A minibinder against an anaerobic ribonucleotide reductase activating protein

A phenylalanine stands out from a strand near the C-terminus of the target, a bacterial anaerobic ribonucleoside-triphosphate reductase-activating protein, and a 64-residue minibinder gathers several side chains around its ring. All structures and outcomes here are computed predictions, untested by experiment.

Target sequence: MGLNLILTMIKFNVASINRCTETEGPHKRLCIWFQGCDIHCNECCNPDYQPFIARHIMSIDDIISVIKKSIDEFGIEGVTYSGGEPTCQQNLPSLTDEIKKLGLGIISFTGRKYEEVSDLLAGIDLVLDGAYVLEEKETKRRLLGSVNQRILCLTDRYKNDVSWFDTDKNGKSVEVNLSGKIVFNGDKI

Starting binder: QSENNPGIKLLAREPDRVVYESAGRIVTLRILSPTVVRATVGDEVVEQPLEDRRGQPVVIRQFN

Structure prediction before any mutation:
Amino acid sequence: MGLNLILTMIKFNVASINRCTETEGPHKRLCIWFQGCDIHCNECCNPDYQPFIARHIMSIDDIISVIKKSIDEFGIEGVTYSGGEPTCQQNLPSLTDEIKKLGLGIISFTGRKYEEVSDLLAGIDLVLDGAYVLEEKETKRRLLGSVNQRILCLTDRYKNDVSWFDTDKNGKSVEVNLSGKIVFNGDKI
Amino acid sequence: QSENNPGIKLLAREPDRVVYESAGRIVTLRILSPTVVRATVGDEVVEQPLEDRRGQPVVIRQFN
């Protein structure tokens, strides 16, 4: 009943998954956009992900199954948490624990300061934190909207990958999925 | 319908083209075949991967 029940009973509200992208952090990554954000922000990057409405309700087992398929098919190095606000998912640490057992690195966005949500981000290797501030546009770092936002290495896993975020060294990239709904991810171009 | 970043706005979706605005510029993706997409950013053609497989994402790269 213990770990198997946790893997099937804990649920996440998932807006979307990209099973292999190179535009949501260094290396090949599976990106999860969670649904729901309680940060009041008129300039939100992902306004469709703000409402707390049910999208794809997935257990940890369901998410791990998709991740394992992406390992097999694409050789992903890690997972990125994005979307609305990942720290609105109260059981995020339980998902993080299961992903780390697969040997993957984990990056998370949050619109909060890391220090406010560090318990929910336990086990994460790198965090992109901070609220978007329209008046302070970012021009030198990938995936960040404003200069107040930070890139924090929480473990050694990505310490040699920070330059991936330097737009002078790597430029910017946007991925556009034309299959079904038009979906954009990555940098603004 | 979905926009991941501020300043990205879908302007048109037709069977043969997709048009959006990003960072103050108009991007046109012309769908030439099930496996070929051409991108134009403003008046310039941007290099795009050619793919045999339907449904693959288009990656647009820009260097400063």
């Amino acid at each position: 009943m213990g770990l198997n029940l946790i893997l099937t009973m804990i649920k996440f509200n998932v807006a979307s998954i990209n099973r292999c992208t190179e535009t949501e952090g260094p290396h090949k990554r599976l990106c999860i956009w969670f649904q729901g954000c309680d940060i009041h922000c008129n300039e939100c990057c992902n306004p469709d992900y703000q409402p707390f409405i049910a999208r794809h309700i997935m257990s940890i087992d369901d998410i791990i199954s998709v991740i394992k398929k992406s390992i097999d098919e694409f050789g992903i190095e890690g997972v990125t948490y994005s979307g609305g606000e990942p720290t609105c998912q109260q059981n995020l640490p339980s998902l993080t624990d299961e992903i780390k057992k697969l040997g993957l690195g984990i990056i998370s966005f949050t619109g909060r300061k890391y220090e406010e949500v560090s318990d929910l981000l336990a086990g994460i290797d790198l965090v992109l934190d901070g609220a978007y501030v329209l008046e302070e546009k970012e021009t030198k770092r990938r995936l960040l909207g404003s200069v107040n936002q930070r890139i924090l290495c929480l473990t050694d896993r990505y310490k040699n990958d920070v330059s991936w975020f330097d737009t002078d060294k790597n430029g910017k990239s946007v991925e556009v999925n034309l299959s079904g709904k038009i979906v954009f991810n990555g940098d603004k171009i | 319908q979905s926009e991941n970043n501020p300043g990205i706005k879908l302007l048109a979706r037709e069977p043969d083209r997709v048009v959006y605005e990003s960072a103050g510029r108009i991007v046109t993706l012309r769908i030439l075949s099930p496996t070929v997409v051409r991108a134009t950013v403003g008046d310039e053609v941007v290099e795009q991967p050619l793919e045999d497989r339907r449904g693959q994402p288009v990656v647009i790269r820009q260097f400063n």

That phenylalanine is F184, covered by binder N4, I8 and Y20. Binder L10 and R13 rest on target I182, while the binder's seventh strand pairs with the backbone of target K172, V174 and V176. Each mutant of the binder is made from, and compared with, the best design so far, which I call the template.

The first mutant, N to Q at position 4 and S to Q at position 22, appears to compromise predicted binding. In the template, loop residue N4 lies against target F184, and S22, on the second strand, hydrogen-bonds to the backbone of target I189. Both side chains grow longer, but the mutant cannot be placed reliably, so neither can be singled out.

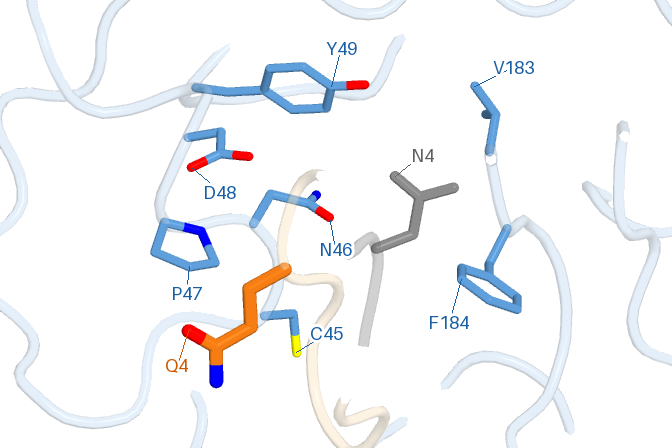
N to Q at position 4, overlaid on the template's pose near target Y49 and F184, with the old side chain gray, the new one orange and target residues blue. These views use one predicted model apiece and draw its polar contacts as dashes; the text goes by what most predictions agree on, which may be fewer bonds.

With R to K at position 61 and Q to W at position 62, the binder likely ranks below the template in predicted binding. On the seventh strand, R61 only grazes the target, while Q62 pairs with the backbone of target K172 and leans on I189. A bulky indole might disturb that pairing, but there is no dependable pose to check.

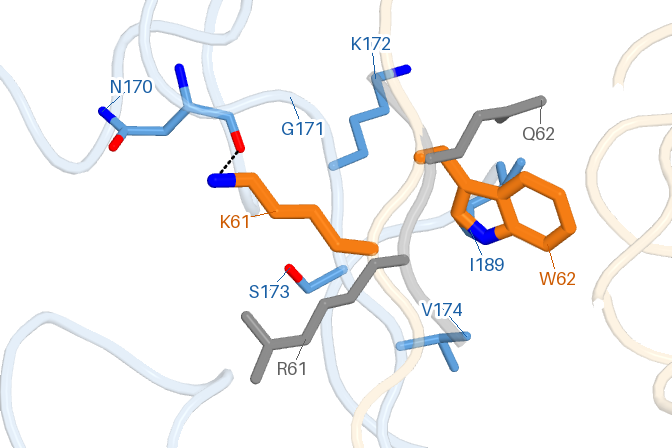
R to K at position 61 and Q to W at position 62, beside target K172, S173 and I189.

Per the model, V to R at position 41 with R to G at position 54 probably enhances recognition greatly, and this becomes the template. Position 41, on the fourth strand, has no lasting target contact before or after. Loop residue 54 goes from having none to brushing target E73 and F74.

The whole pose shifts. Binder S2 reaches target F184, binder E3 forms a salt bridge with target K181, and binder N4 hydrogen-bonds to target Y49, while the bonds from binder S22 to target I189 and binder V58 to target V176 disappear. Glycine may let the loop turn so that the following strand can reseat, though the two mutations are not separated.

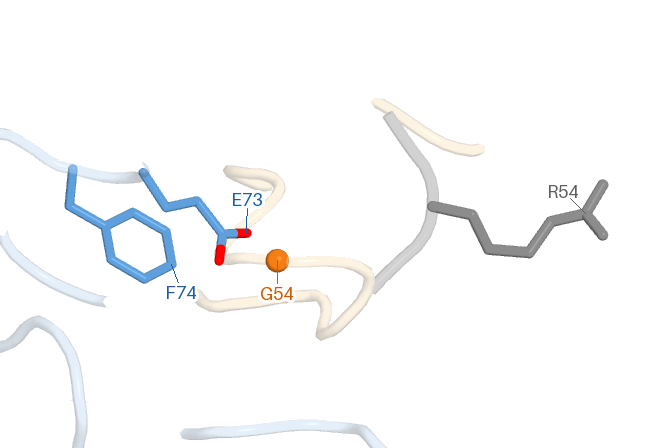
R to G at position 54 near target E73 and F74, with the old binder laid onto the new pose.

The predicted interface for I to Y at position 8 is likely about as good as the template's, which stays. This loop residue keeps its contacts with target V174 and F184, adding one with I189 and a hydrogen bond to the D187 backbone. There seems to be room for a ring, but no clear reward.

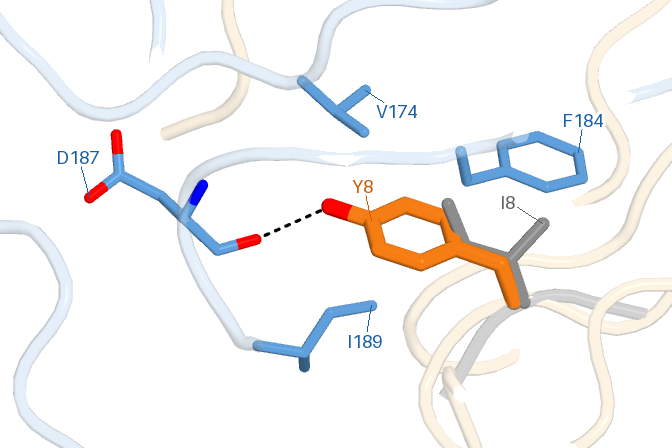
I to Y at position 8, among target V174, F184, D187 and I189.

In the mutant with I to S at position 8 and R to V at position 13, predicted recognition is far poorer. S8 still touches target F184 but loses V174. On the first strand, V13 gives up arginine's hydrogen bond to the target S179 backbone and scarcely reaches I182. Both shorter side chains plausibly leave hydrophobic surface uncovered.

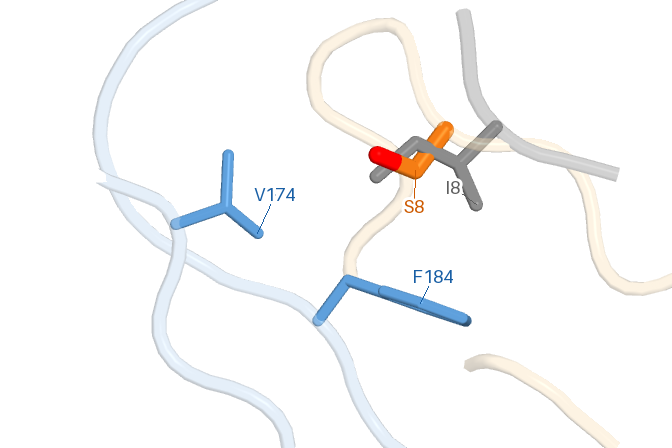
I to S at position 8, beside target V174 and F184.

According to the prediction, A to T at position 23 makes the binder no better or worse at holding the target. The larger loop residue turns a glancing touch on target I189 into proper packing, apparently too small a gain to matter. Alanine stays.

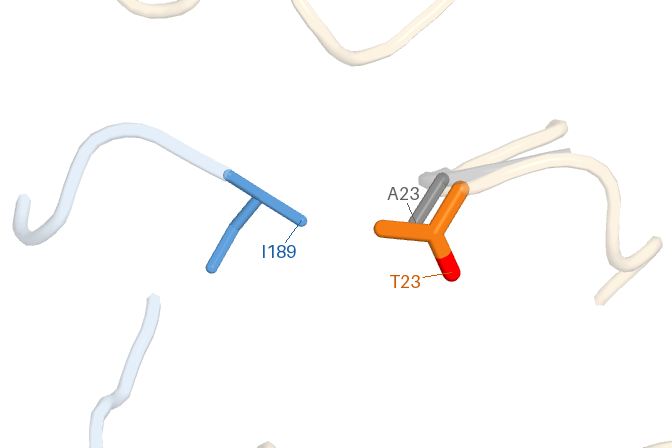
A to T at position 23, next to target I189.

On its own, S to Q at position 22 appears to boost predicted binding, and it is carried forward. Serine hardly reaches target I189 in this pose, whereas the longer glutamine hydrogen-bonds to the backbone of target D187. Binder N5 loses its own bond to that backbone, binder N4 releases target Y49, and binder I8 trades target V174 for K188. The amide's reach probably accounts for the gain. The first mutant also carried it, so either its partner mutation or the earlier template made the difference there.

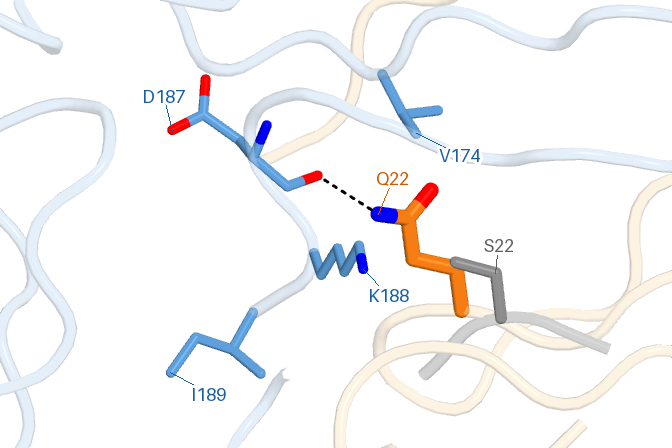
S to Q at position 22, with target V174, D187, K188 and I189.

With P to S at position 57 and V to N at position 58, the design is expected to rank far below the template as a binder. S57 keeps the backbone pairing with target L178 and adds a bond to S179, but loses proline's packing on both. N58 still lies against target E175 and N177, and now hydrogen-bonds to E175. New polar bonds seem a poor exchange for the original shape of this strand.

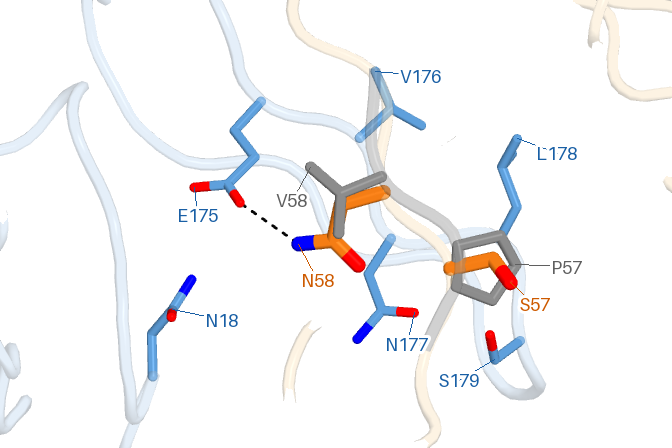
P to S at position 57 and V to N at position 58, along target E175 to S179.

G to Y at position 54 probably impairs modelled recognition severely. Glycine only skims target F74, so there is little contact to lose, yet the tyrosine mutant finds no convincing pose. I infer that the loop needs either glycine's small size or the backbone angles it permits.

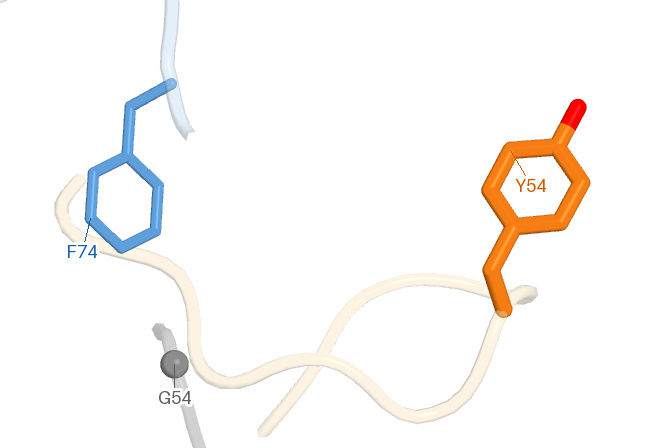
G to Y at position 54 near target F74, overlaid on the template's pose.

For L to F at position 10 with F to Y at position 63, the computed interface is likely worse than the template's. Position 10 sits on target I182 either way. Y63, in the binder's tail, keeps its backbone bond to target K172 and gains V174, but leaves S173, D187 and I189. The cost could come from that rearrangement or from the extra bulk at position 10.

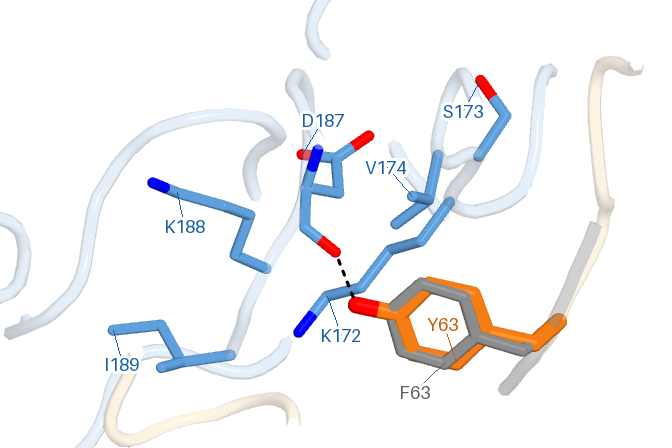
F to Y at position 63, with target K172, S173, V174, D187 and I189.

In the mutant with N to W at position 5 and V to F at position 58, predicted recognition is much poorer than in the template. W5 settles against target C45 and K188, which asparagine barely reached from its loop. F58 keeps target E175 but loses N177. Although contacts also appear elsewhere, the pair loses, and I suspect position 58 without being able to isolate it here.

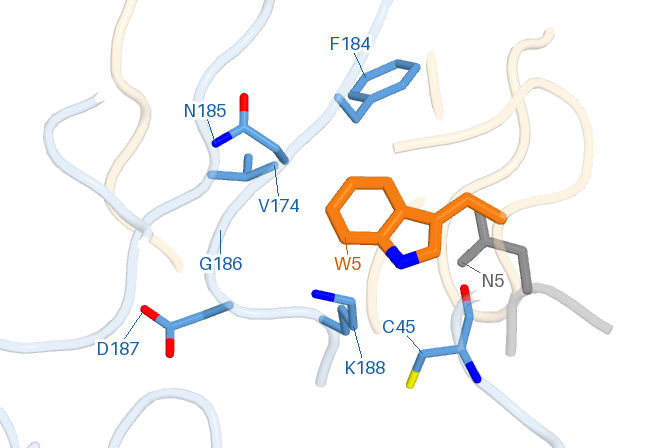
N to W at position 5, near target C45, F184 and K188.

V to A at position 58 is predicted to make the binder far worse at holding the target. Alanine touches target E175 but no longer N177, and binder F63 slips off target S173. Here valine's importance is isolated. Since asparagine kept both neighbours and its mutant still fared badly, the explanation may include valine's branched shape and preference for strands as well as its reach.

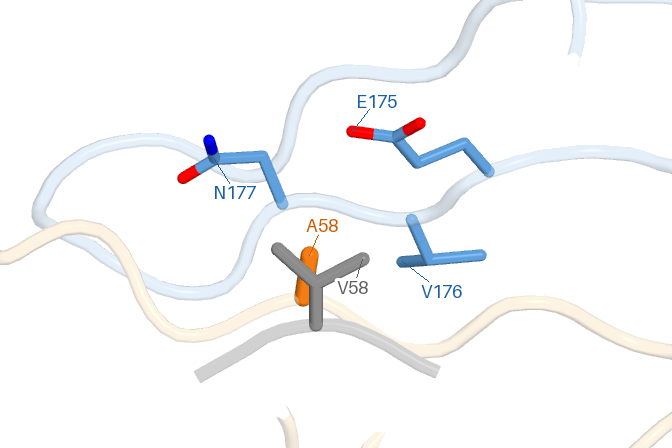
V to A at position 58, opposite target E175, V176 and N177.

In the calculation, Q to H at position 56 appears to compromise binding. On the seventh strand, glutamine hydrogen-bonds to target N177 and lies across N177 and S179. Histidine bonds to and rests on S179 alone, and binder I60 loses target E175. New contacts at the binder's N-terminus apparently fail to make up for these losses.

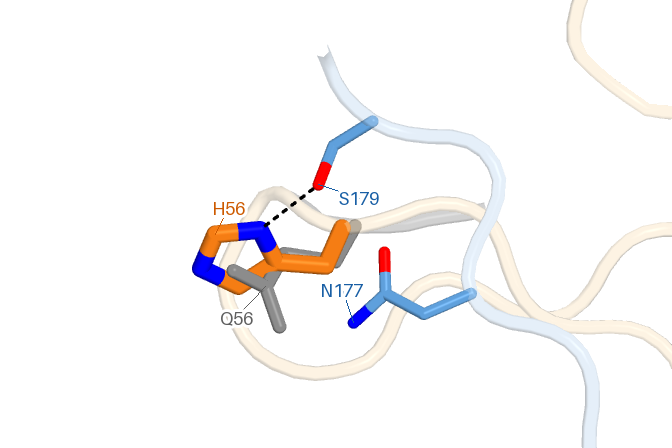
Q to H at position 56, beside target N177 and S179.

With G to Q at position 7, the binder likely ranks alongside the template in predicted binding. Glycine only brushes target K188 and I189, while glutamine packs against both and C45, and hydrogen-bonds to the target E43 backbone. The contacts do not explain why this loop mutation brings no benefit, and it is not kept.

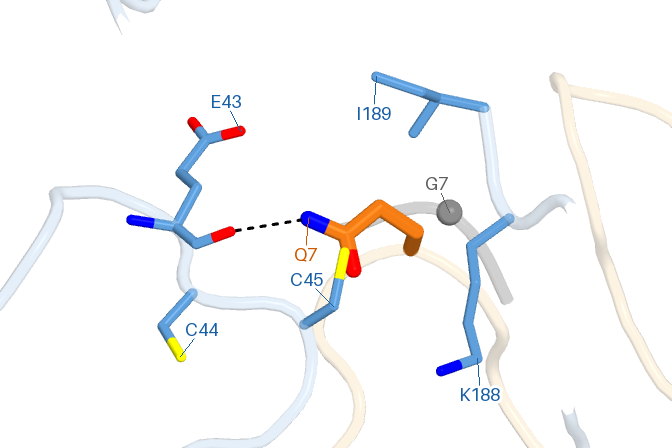
G to Q at position 7, among target E43, C45, K188 and I189.

Per the model, S to R at position 2 with G to V at position 54 probably impairs recognition badly. S2 has no steady target contact in the template, G54 just grazes target F74, and the mutant has no trustworthy pose. This agrees with the tyrosine result at position 54, although the new arginine may contribute.

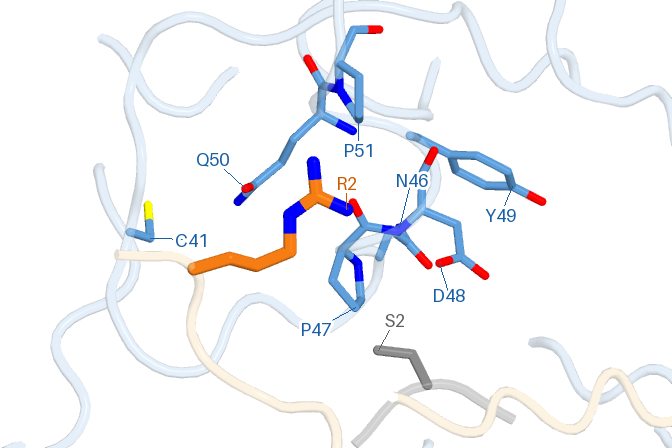
S to R at position 2, overlaid on the template's pose near target P47, D48 and Y49.

The predicted interface for R to V at position 61 is likely better than the template's, and this mutant takes over. Both residues make the same backbone bond with target V174, so the differences lie elsewhere. Binder I8 returns from target K188 to V174, binder R53 meets target F74, and binder Q62 bonds to the target G171 backbone. Binder V18 loses target L178, and binder F63 its backbone bond to target K172. Valine favors strand geometry and may steady the paired edge.

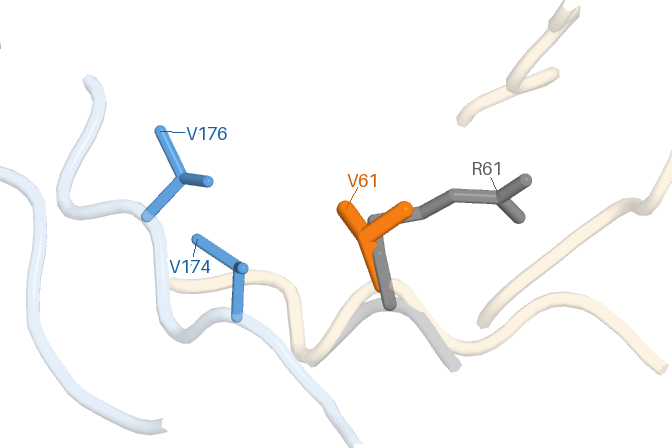
R to V at position 61, alongside target V174 and V176.

In the mutant with Q to S at position 56, predicted recognition about equals the template's, so glutamine stays. Serine loses the hydrogen bond to target N177 and hardly touches N177 or S179. That bond therefore looks dispensable in this template, and histidine's earlier penalty may reflect an awkward ring more than a missing bond.

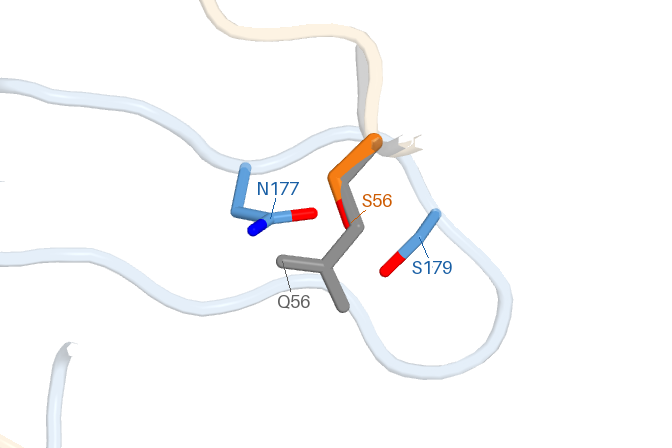
Q to S at position 56, beside target N177 and S179.

According to the prediction, R to Y at position 53 makes the binder far worse at holding the target. From the sixth strand, arginine forms salt bridges with target E22 and E175, bonds to the C20 backbone and lies against C20 and F74. Tyrosine manages only the C20 packing and a hydrogen bond to E22. A neutral ring presumably cannot replace a positive charge between two carboxylates.

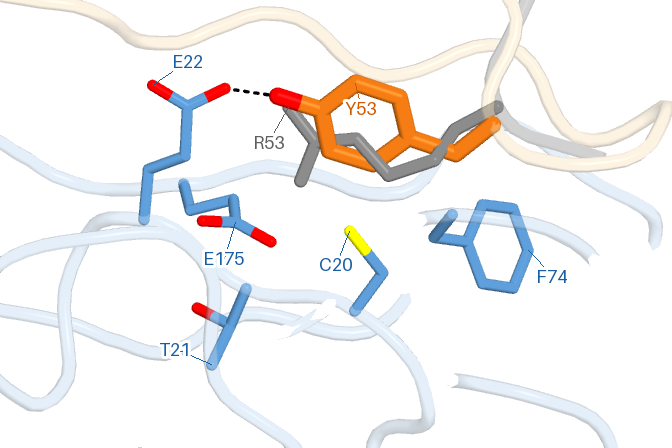
R to Y at position 53, among target C20, E22, F74 and E175.

The best design overall carries S to Q at position 22, V to R at position 41, R to G at position 54 and R to V at position 61. It ranks far above the start in predicted binding, with a confidently modelled interface.

Final binder: QSENNPGIKLLAREPDRVVYEQAGRIVTLRILSPTVVRATRGDEVVEQPLEDRGGQPVVIVQFN

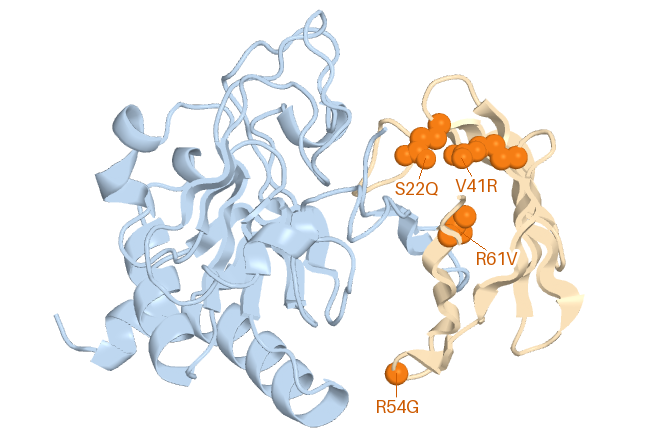
The final complex, with the target pale blue, the binder pale orange and side chains that differ from the start as orange spheres.

What the predictions favor is, first, a binder strand laid along target V174 to L178, with backbone bonds from binder P57, V59 and V61. Valine suits positions 58 and 61, and every mutant replacing V58 fares much worse. Just ahead of that strand, they favor glycine at position 54 and arginine at position 53, where its charge meets target E22 and E175.

They also favor hydrophobic cover for target V174, I182 and F184, supplied by binder I8, L10, Y20 and the long side chain of R13, and a glutamine at position 22 to reach the backbone of target D187 and K188. Binder positions 7 and 23 tolerate the larger residues tried, position 8 accepts tyrosine and position 56 serine. The predictions argue against bulk at position 54, histidine at 56, losing the charge at 53, and shortening 8 and 13 together. Extra contacts around the rim seem to count for less than a well-seated strand.